A surface rich in arginine poses a double problem for a binder. Its positive charges must be paired or left in water, while any nonpolar patches between them must be covered by side chains that fit. The site considered here, on the DnaA N-terminal domain-containing protein of Neoroseomonas, mixed arginines with prolines, alanines and methionines, chiefly along a loop and the helix that followed it. The binder was a helical miniprotein of 89 residues. All structures were computed, and so was every verdict on whether a change strengthened binding, weakened it or left it alone; nothing was measured.

The target sequence was: MSQRNLFPKGALPRGLQAGFDAFWAAYPPRRPNPRAMAEMAFARAVRDGAAPGDLVRAAEAYAAELRERGIGSEFIVHASTFLRQRRYEDYLRAPIAEAPARAAPAADIDHPLWPLLRGRLSETDFRHWIEPLRCVSIVAGAHAVLMAPNRFYRDWVRQHFDLALKAGLGVRILDIEIAEDLRA

The starting binder sequence was: GFRALARFFLSRRFDDEDEQAEFLRRALAFRREYLAAGGGAGLSETDKKDIEQFIAILDEFRKADSEEDREEALMAMRLAFERWLAAQQ

Co-folded model of the target and the binder:
């Protein structure tokens, strides 16, 4: 079979749609900006190892930089170009002058929650979705509160990992709060 | 117009180069006529935006320098046409 039919309705694998919606909402506006191209490029970037949440943060950082510099919308690249050319990588590194290099996520995960979750999630899912969360509190047998970096992380984790987190953390109730809301 | 182009594209599998070439010829003719006519006089703003996005995808398809990038643009064109036709219902 020389080609598959192109993606059916809902182009992205189901697991990536919410991630793309958050990325798209964060990406700075321009016209035109072909959404379908961005969807394909987003799926490709994730397949090739990019964490969906990191792509969202990179889009936010790009939008912030463009606003700070007063860049006109005609100079904003298509979201697909931002993804395909891996421009997001420039926004995921700490500033050289102010942050020491951190150890890259290595084969060995050194995170307090990983021992509790390693039998319930893949290493990839943990790195992408749980590692960015901050644990606010855990009361065994009762309640855990986690802090997500944004609404996209909260919604994704709640939808896909609620049961695994409750089981791994040993709680009946899991609340995921958003750091962005605390700024309001 | 754009509806006819969308139906032509969606009725094909593009298994060979002749079908892709014929689509490209029609798409570029549509692009020339659309731009020459002032970019969609008489169309809704939503239709203008969708057609502009399609033209941008077409331009990316033409510029693609790898088979993966070309296939990505073809998939994006199909998705754009399917969404546009569904919205016309």
């Amino acid at each position: 079979m020389s080609q598959r039919n192109l993606f059916p309705k809902g182009a992205l694998p189901r697991g990536l749609q919410a991630g793309f919606d958050a990325f798209w909402a964060a990406y700075p506006p321009r016209r035109p900006n072909p959404r379908a191209m961005a969807e394909m490029a987003f799926a490709r970037a994730v397949r090739d190892g990019a964490a969906p949440g990191d792509l969202v943060r990179a889009a936010e950082a790009y939008a912030a930089e463009l606003r700070e510099r007063g860049i006109g919308s005609e100079f904003i690249v298509h979201a697909s170009t931002f993804l395909r050319q891996r421009r997001y990588e420039d926004y995921l590194r700490a500033p050289i002058a102010e942050a020491p290099a951190r150890a890259a996520p290595a084969a060995d995960i050194d995170h307090p929650l990983w021992p509790l979750l390693r039998g319930r999630l893949s290493e990839t899912d943990f790195r992408h979705w749980i590692e960015p969360l901050r644990c606010v509190s855990i009361v065994a047998g009762a309640h855990a509160v986690l802090m997500a970096p944004n609404r996209f992380y909260r919604d994704w984790v709640r939808q896909h990992f609620d049961l695994a987190l409750k089981a791994g953390l040993g709680v009946r109730i899991l609340d995921i709060e958003i750091a962005e809301d605390l700024r309001a | 117009g754009f509806r006819a182009l969308a139906r032509f594209f969606l009725s094909r599998r593009f298994d060979d180069e002749d079908e892709q070439a014929e689509f490209l010829r029609r798409a570029l003719a549509f692009r020339r006529e659309y731009l020459a006519a002032g970019g969609g006089a008489g169309l809704s703003e939503t239709d203008k935006k969708d057609i502009e996005q399609f033209i941008a995808i077409l331009d990316e398809f033409r510029k693609a320098d790898s088979e993966e990038d070309r296939e990505e643009a073809l998939m994006a064109m199909r998705l754009a046409f399917e969404r546009w036709l569904a919205a016309q219902q």

The binder faced the site mainly with its third and fourth helices. From helix 3, Glu45 and Glu52 formed salt bridges with target Arg31, and Glu60 with target Arg84, while Gln53, Ala56 and Ile57 lay along the target's stretch from Pro32 to Met37. From helix 4, Glu68, Asp69 and Glu72 gathered around target Arg44; Met75, Ala76 and Leu79 covered nonpolar surface that included target Ala36 and Met40; and Arg83 paired with target Glu39. Each mutant was compared with its parent, the best design up to that point.

The replacements Lys49Glu and Ala56Val, made together in helix 3, strengthened predicted binding. Lys49 had only grazed target Arg31, whereas the glutamate rested against it and brought a complementary charge. Ala56 had touched target Pro32 and Pro34; the branched valine kept both and also reached target His78. The binder settled into a new position, with its Glu52 against target Pro32 and its Glu72 hydrogen-bonded to the backbone of target Ala41. Better charge matching and fuller packing were both plausible causes, and could not be separated. This mutant became the parent.

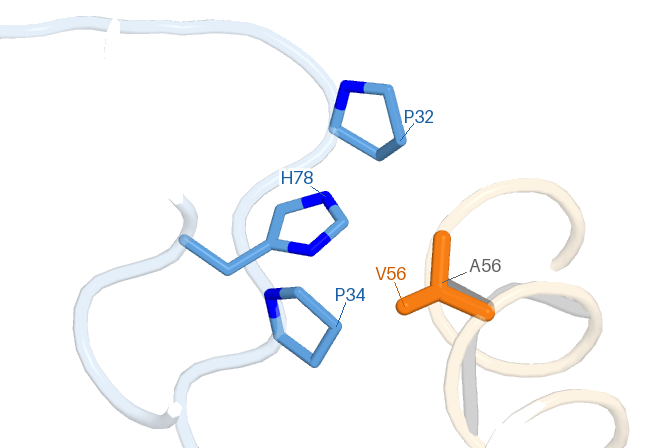
Ala56Val beside target Pro32, Pro34 and His78, with the old binder laid onto the new pose; in the close-ups the old side chain is gray, the new one orange and the target's residues blue. These views use one predicted model apiece and draw its polar contacts as dashes; a bond that most other predictions lack is treated as absent in the text.

With Arg83Lys alone, the binder was far less likely to bind, by the model. In the parent, this helix 4 arginine had lain against target Phe7 and paired with target Glu39, despite the nearby positive charge of target Arg35. With lysine, no reliable arrangement of the complex emerged. Since the charge was unchanged, the position probably depended on arginine's longer reach or its flat guanidinium group, which can offer hydrogen bonds in several directions. Arginine was retained.

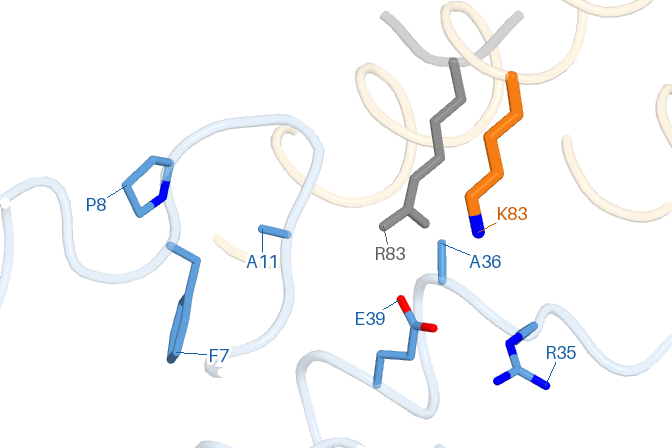
Arg83Lys, with target Phe7, Pro8, Ala11, Arg35, Ala36 and Glu39.

A mutant combining Gln53Ile, Glu68Tyr and Arg78Gln had much weaker predicted binding. In helix 3, isoleucine preserved the contact with target Pro34 but lost that with Asn33. In helix 4, tyrosine still leaned on target Arg44 but could not reproduce the glutamate's salt bridges to Arg44 and Arg47. Binder position 78 had no persistent partner before or after, and binder Glu72 lost its backbone hydrogen bond. Removing polar groups from polar surroundings was a likely cause, although no single replacement could be blamed. The parent was kept.

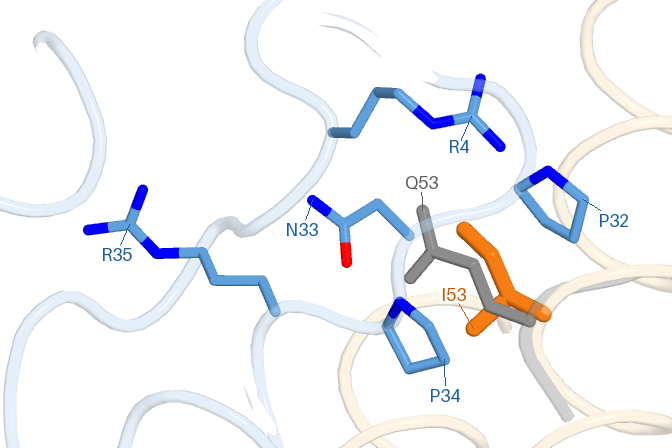
Gln53Ile, with target Arg4, Pro32, Asn33, Pro34 and Arg35.

Predicted binding also fell sharply with Met75Ile, Ala76Arg and Arg83Met, all in helix 4. Binder Met75 had covered target Met40, Ala76 had nestled against target Ala36 and Met37, and Arg83 had paired with target Glu39. The mutant could not be placed with confidence, so its contacts were unknown. It had put a branched side chain in place of a flexible one, introduced a long cation at a nonpolar contact and removed a salt-bridging group. Any of these might have been enough, and none was adopted.

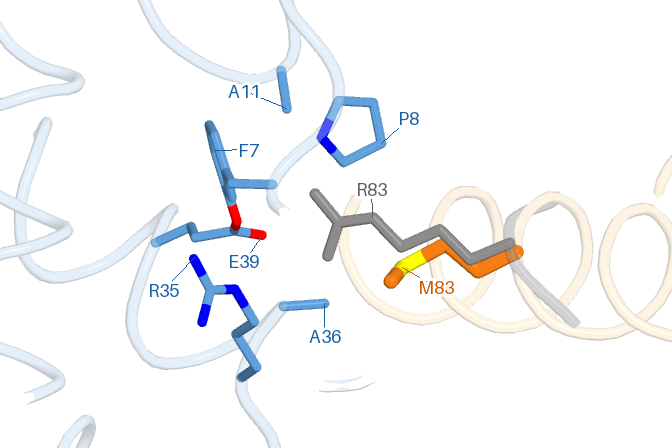
Arg83Met near target Phe7, Pro8, Ala11, Arg35, Ala36 and Glu39, with the mutant laid onto the earlier design's pose.

The pair Glu60Trp and Glu68His left the binder much less likely to bind, by the model. Tryptophan maintained the helix 3 contact with target Met37 but gave up the salt bridge to target Arg84. Histidine touched and hydrogen-bonded to target Arg44, yet the ionic pairing with Arg44 and Arg47 was gone. The binder moved, and its Glu72 again lost the bond to the target backbone. A neutral hydrogen bond may have been a poor substitute for a carboxylate, or the indole may have been too bulky. Both glutamates stayed.

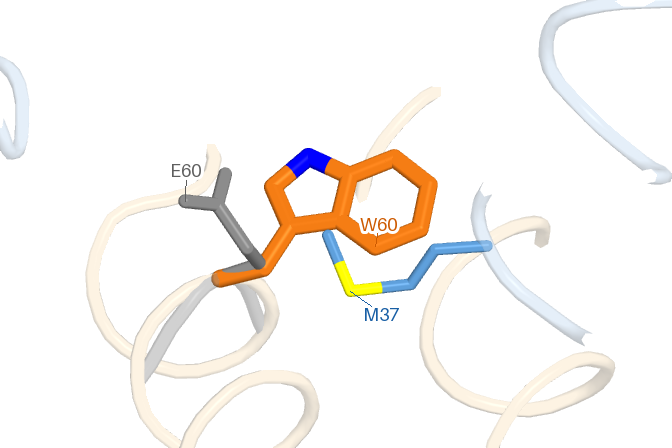
Glu60Trp and target Met37, with the old binder laid onto the new pose.

The single replacement Gln53Asp gave stronger predicted binding. The glutamine had simply rested on target Asn33 and Pro34. The shorter, charged aspartate stayed against Pro34, accepted a hydrogen bond from the backbone of Asn33 and formed a salt bridge with target Arg31. These gains apparently outweighed the loss of the binder's Glu45 salt bridge, its Glu52 contact with Pro32 and its Glu72 backbone bond. A short carboxylate suited a loop that offered both a backbone amide and a cation, and this mutant became the parent.

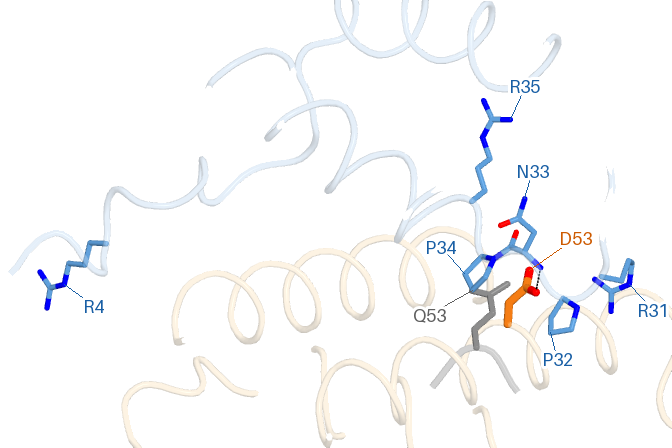
Gln53Asp, with target Arg4, Arg31, Pro32, Asn33, Pro34 and Arg35.

When Glu71Arg and Arg83Asp reversed charges in helix 4, predicted binding became far weaker. Binder position 71 had no lasting contact in either form. An aspartate at position 83 might have been expected to benefit from target Arg35, but it found no regular partner, the salt bridge with target Glu39 disappeared, and the binder was displaced. This agreed with a specific need for Arg83, though the replacement at 71 may have contributed. The mutant was discarded.

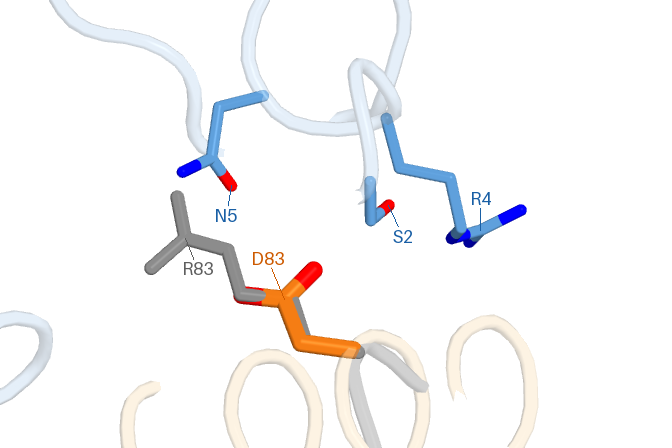
Arg83Asp with target Ser2, Arg4 and Asn5, the old binder being laid onto the new pose.

Val56Phe together with Ala76Lys made binding far less likely, by the model. In the parent, the valine fitted against target Pro32, Pro34 and His78, and the alanine against target Ala36 and Met37. No dependable complex was obtained for the mutant. Both replacements added bulk at close contacts, and lysine added a charge as well, so crowding was a reasonable but unproven explanation. Neither was carried forward.

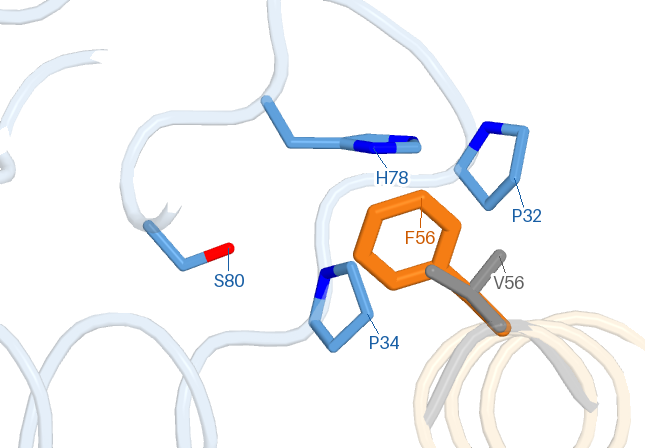
Val56Phe near target Pro32, Pro34, His78 and Ser80, with the mutant laid onto the earlier design's pose.

A large drop in predicted binding followed Glu72Asp and Ala76Met. Binder Glu72 had lain across target Met40 and Ala41 while pairing with Arg44, and aspartate offered the same charge with less reach. Methionine preserved the nonpolar character of binder position 76 but needed much more room beside target Ala36 and Met37. The model again found no trustworthy placement, which suggested that length mattered at one or both positions even when the chemical class was conserved. The parent stood.

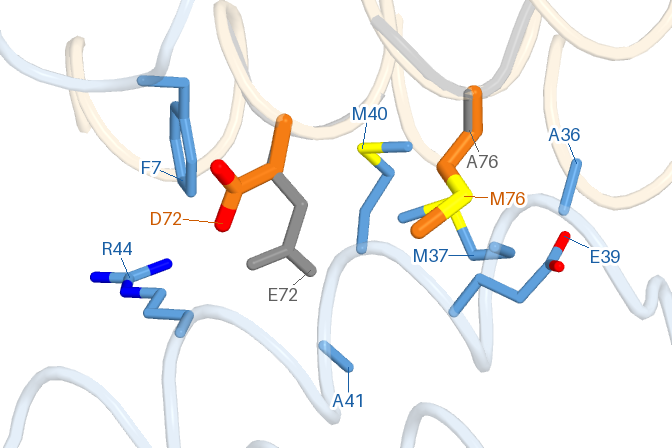
Glu72Asp and Ala76Met near target Phe7, Ala36, Met37, Glu39, Met40, Ala41 and Arg44, with the mutant laid onto the earlier design's pose.

Predicted binding was essentially unchanged by Glu49Gln, Glu67Ala and Arg78Tyr. Glutamine lay against target Arg31 as the glutamate had, and binder position 67 stayed clear of the target. The tyrosine in helix 4 gained a contact with target Phe7, and as the binder repositioned, its Glu45 recovered the salt bridge to Arg31. These added contacts brought no net advantage, and the replacements were not kept.

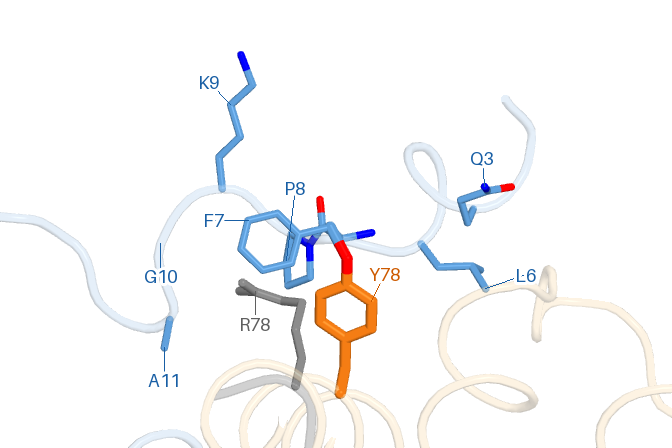
Arg78Tyr, with target Gln3, Leu6, Phe7, Pro8, Lys9, Gly10 and Ala11.

The mutant bearing Ala80His, Glu82Gln and Trp84Tyr, late in helix 4, was more likely to bind, by the model. Histidine only brushed target Ala36, as alanine had, and binder positions 82 and 84 made no sustained contact before or after. The contacts therefore did not explain the improvement. An effect on the helix itself was possible, but could not be assigned to any one replacement. All three passed into the new parent.

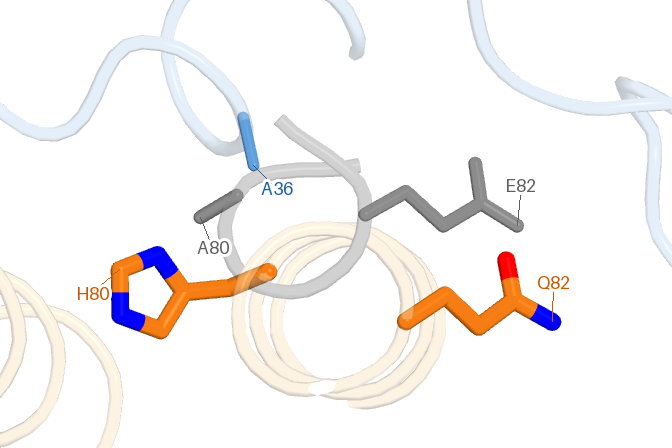
Ala80His and Glu82Gln, with target Ala36.

Introducing Ile57Tyr and Ala76Tyr greatly weakened predicted binding. Binder Ile57 had covered target Pro34 and Met37 from helix 3, while Ala76 met Ala36 and Met37 from helix 4. With aromatic rings at both places, the binding geometry was left uncertain, perhaps because the helices could no longer approach the target closely. Arginine, lysine, methionine and tyrosine at position 76 had now all accompanied large losses, although each had come with other replacements. The parent was retained.

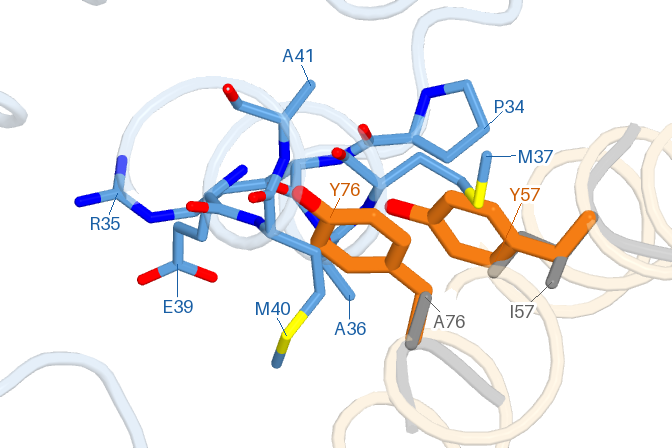
Ala76Tyr and Ile57Tyr near target Pro34, Arg35, Ala36, Met37, Glu39, Met40 and Ala41, with the mutant laid onto the earlier design's pose.

Glu45Trp with Glu60Ala left predicted binding about where it had been. Tryptophan abandoned the salt bridge to target Arg31, and alanine lost the one to target Arg84 while still touching Met37. Binder Glu52 also released Arg31, but Asp53, whose pairing with that arginine had lapsed in the parent, regained it, and Glu49 added a hydrogen bond involving the backbone. The acidic residues of helix 3 thus seemed able to substitute for one another, and the bridge to Arg84 seemed dispensable in this setting. The parent remained in place.

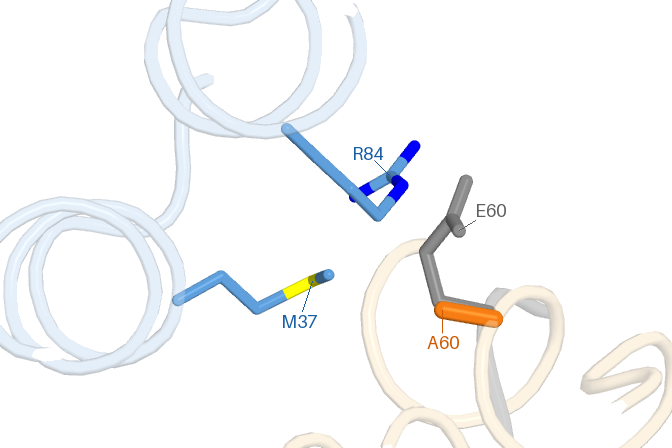
Glu60Ala, with target Met37 and Arg84.

By the model, Glu52Phe made the binder less likely to bind. The ring lay against target Pro32 in place of the glutamate's salt bridge to Arg31, and in helix 4, binder Leu79 lost contact with target Ala11. Because the preceding mutant had lost the same salt bridge without penalty, the cost may have come from the bulky ring or from removing a charge without compensation. Glutamate was kept.

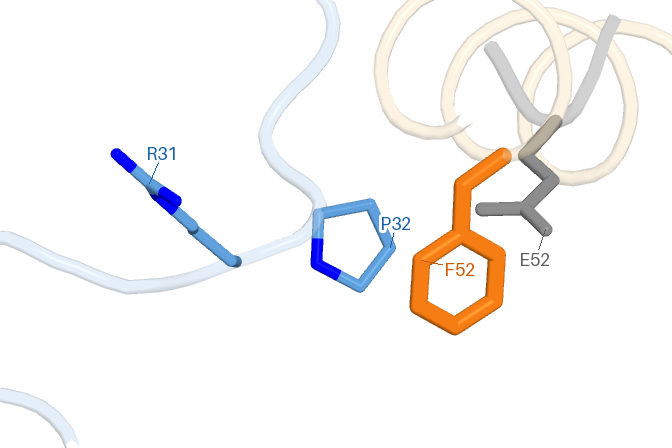
Glu52Phe, with target Arg31 and Pro32.

Glu19Ala, in helix 2, made no appreciable difference to predicted binding. Neither side chain engaged the target. The binder nevertheless shifted: target Arg31 exchanged binder Glu52 for Asp53 and a backbone hydrogen bond with Glu49, and binder Glu72 came against target Ala41. Such rearrangement after a remote replacement suggested several nearly equivalent ways of holding Arg31. The replacement was not adopted.

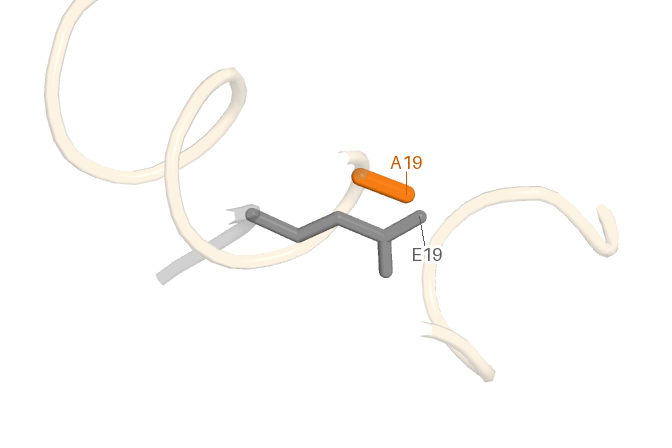
Glu19Ala, with no target residue near enough to be drawn.

The charge reversal Arg13Glu, in a binder loop, was likewise neutral for predicted binding. Neither residue held a consistent contact with the target. The binder moved and its Glu52 parted from target Arg31, with no evident cost. Added negative charge outside the interface did not seem to help by itself, and the parent was unchanged.

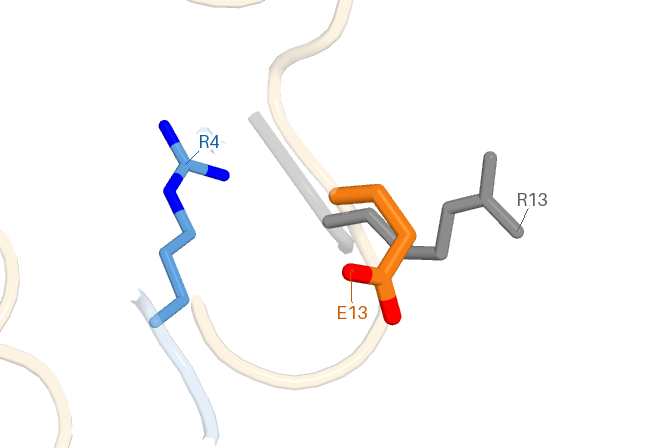
Arg13Glu, with target Arg4.

With Leu35Ile, the binder was about as likely to bind as its parent, by the model. This helix 2 position lay away from the target, and exchanging one nonpolar isomer for another left the interface contacts as they were. Leucine stayed.

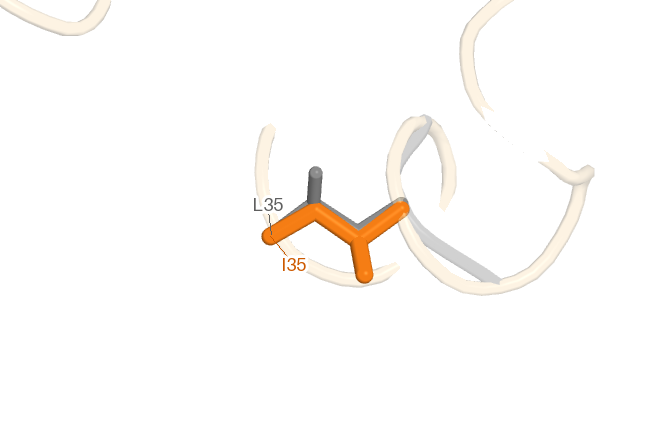
Leu35Ile, with the old binder laid onto the new pose and no target residue near enough to be drawn.

Predicted binding was weaker with Glu60Asp, Glu71Ile and Ala73Lys. Aspartate still touched target Met37 but no longer paired with target Arg84, and isoleucine only skimmed target Gln3. Lysine made fuller contact with Met37 than alanine had, but brought a positive charge near Arg84. The binder shifted, its Glu49 and Asp53 gaining bonds to target Arg31 while its Glu68 lost close packing with target Arg44. Since alanine had been tolerated at position 60, repulsion from the lysine was a plausible contributor, though it was not tested alone. The mutant was set aside.

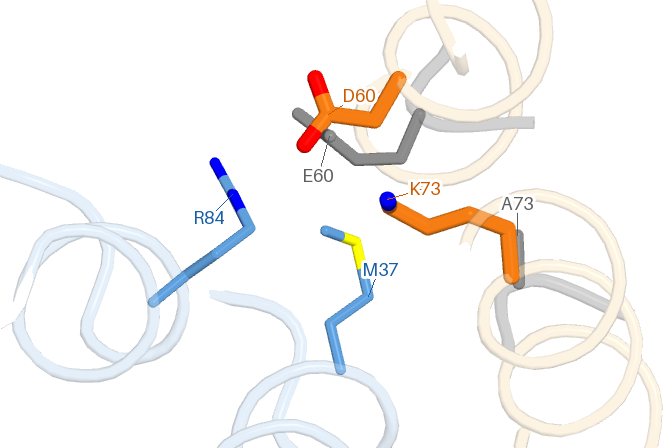
Glu60Asp and Ala73Lys, with target Met37 and Arg84.

The best design overall therefore carried Lys49Glu, Gln53Asp, Ala56Val, Ala80His, Glu82Gln and Trp84Tyr. Its predicted binding was far stronger than that of the starting binder, and its interface was modelled with confidence.

Its sequence was: GFRALARFFLSRRFDDEDEQAEFLRRALAFRREYLAAGGGAGLSETDKEDIEDFIVILDEFRKADSEEDREEALMAMRLHFQRYLAAQQ

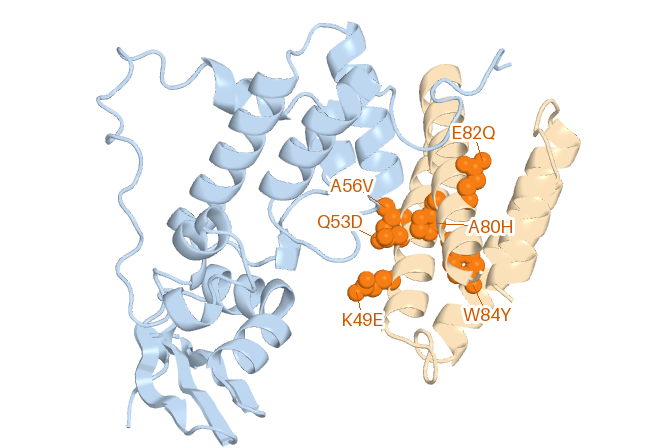
The whole final complex, with the target pale blue, the binder pale orange and the side chains that differ from the start as orange spheres.

Taken together, the predictions favored closely fitted nonpolar residues flanked by acidic groups. On binder helix 3, they favored Val56 and Ile57 over the target's proline-rich loop and Met37, with a short carboxylate at 53 to meet the backbone of target Asn33. Binder Glu45, Glu49 and Glu52 shared target Arg31 in the final model, and the acidic cluster appeared to matter more than any particular pairing. On helix 4, the favored designs kept Glu68, Asp69 and Glu72 facing target Arg44, with Glu68 also reaching Arg47. They kept Met75, a small Ala76 and Leu79 against target Met40, Met37, Ala36 and Ala11, and arginine at 83 opposite target Glu39.

The predictions disfavored even lysine in place of binder Arg83, and phenylalanine in place of Glu52. On the less certain evidence of combined replacements, they also argued against enlarging Ala76, placing aromatic rings at 56 or 57, removing the charge at 68, shortening Glu72, or setting a cation beside target Arg84.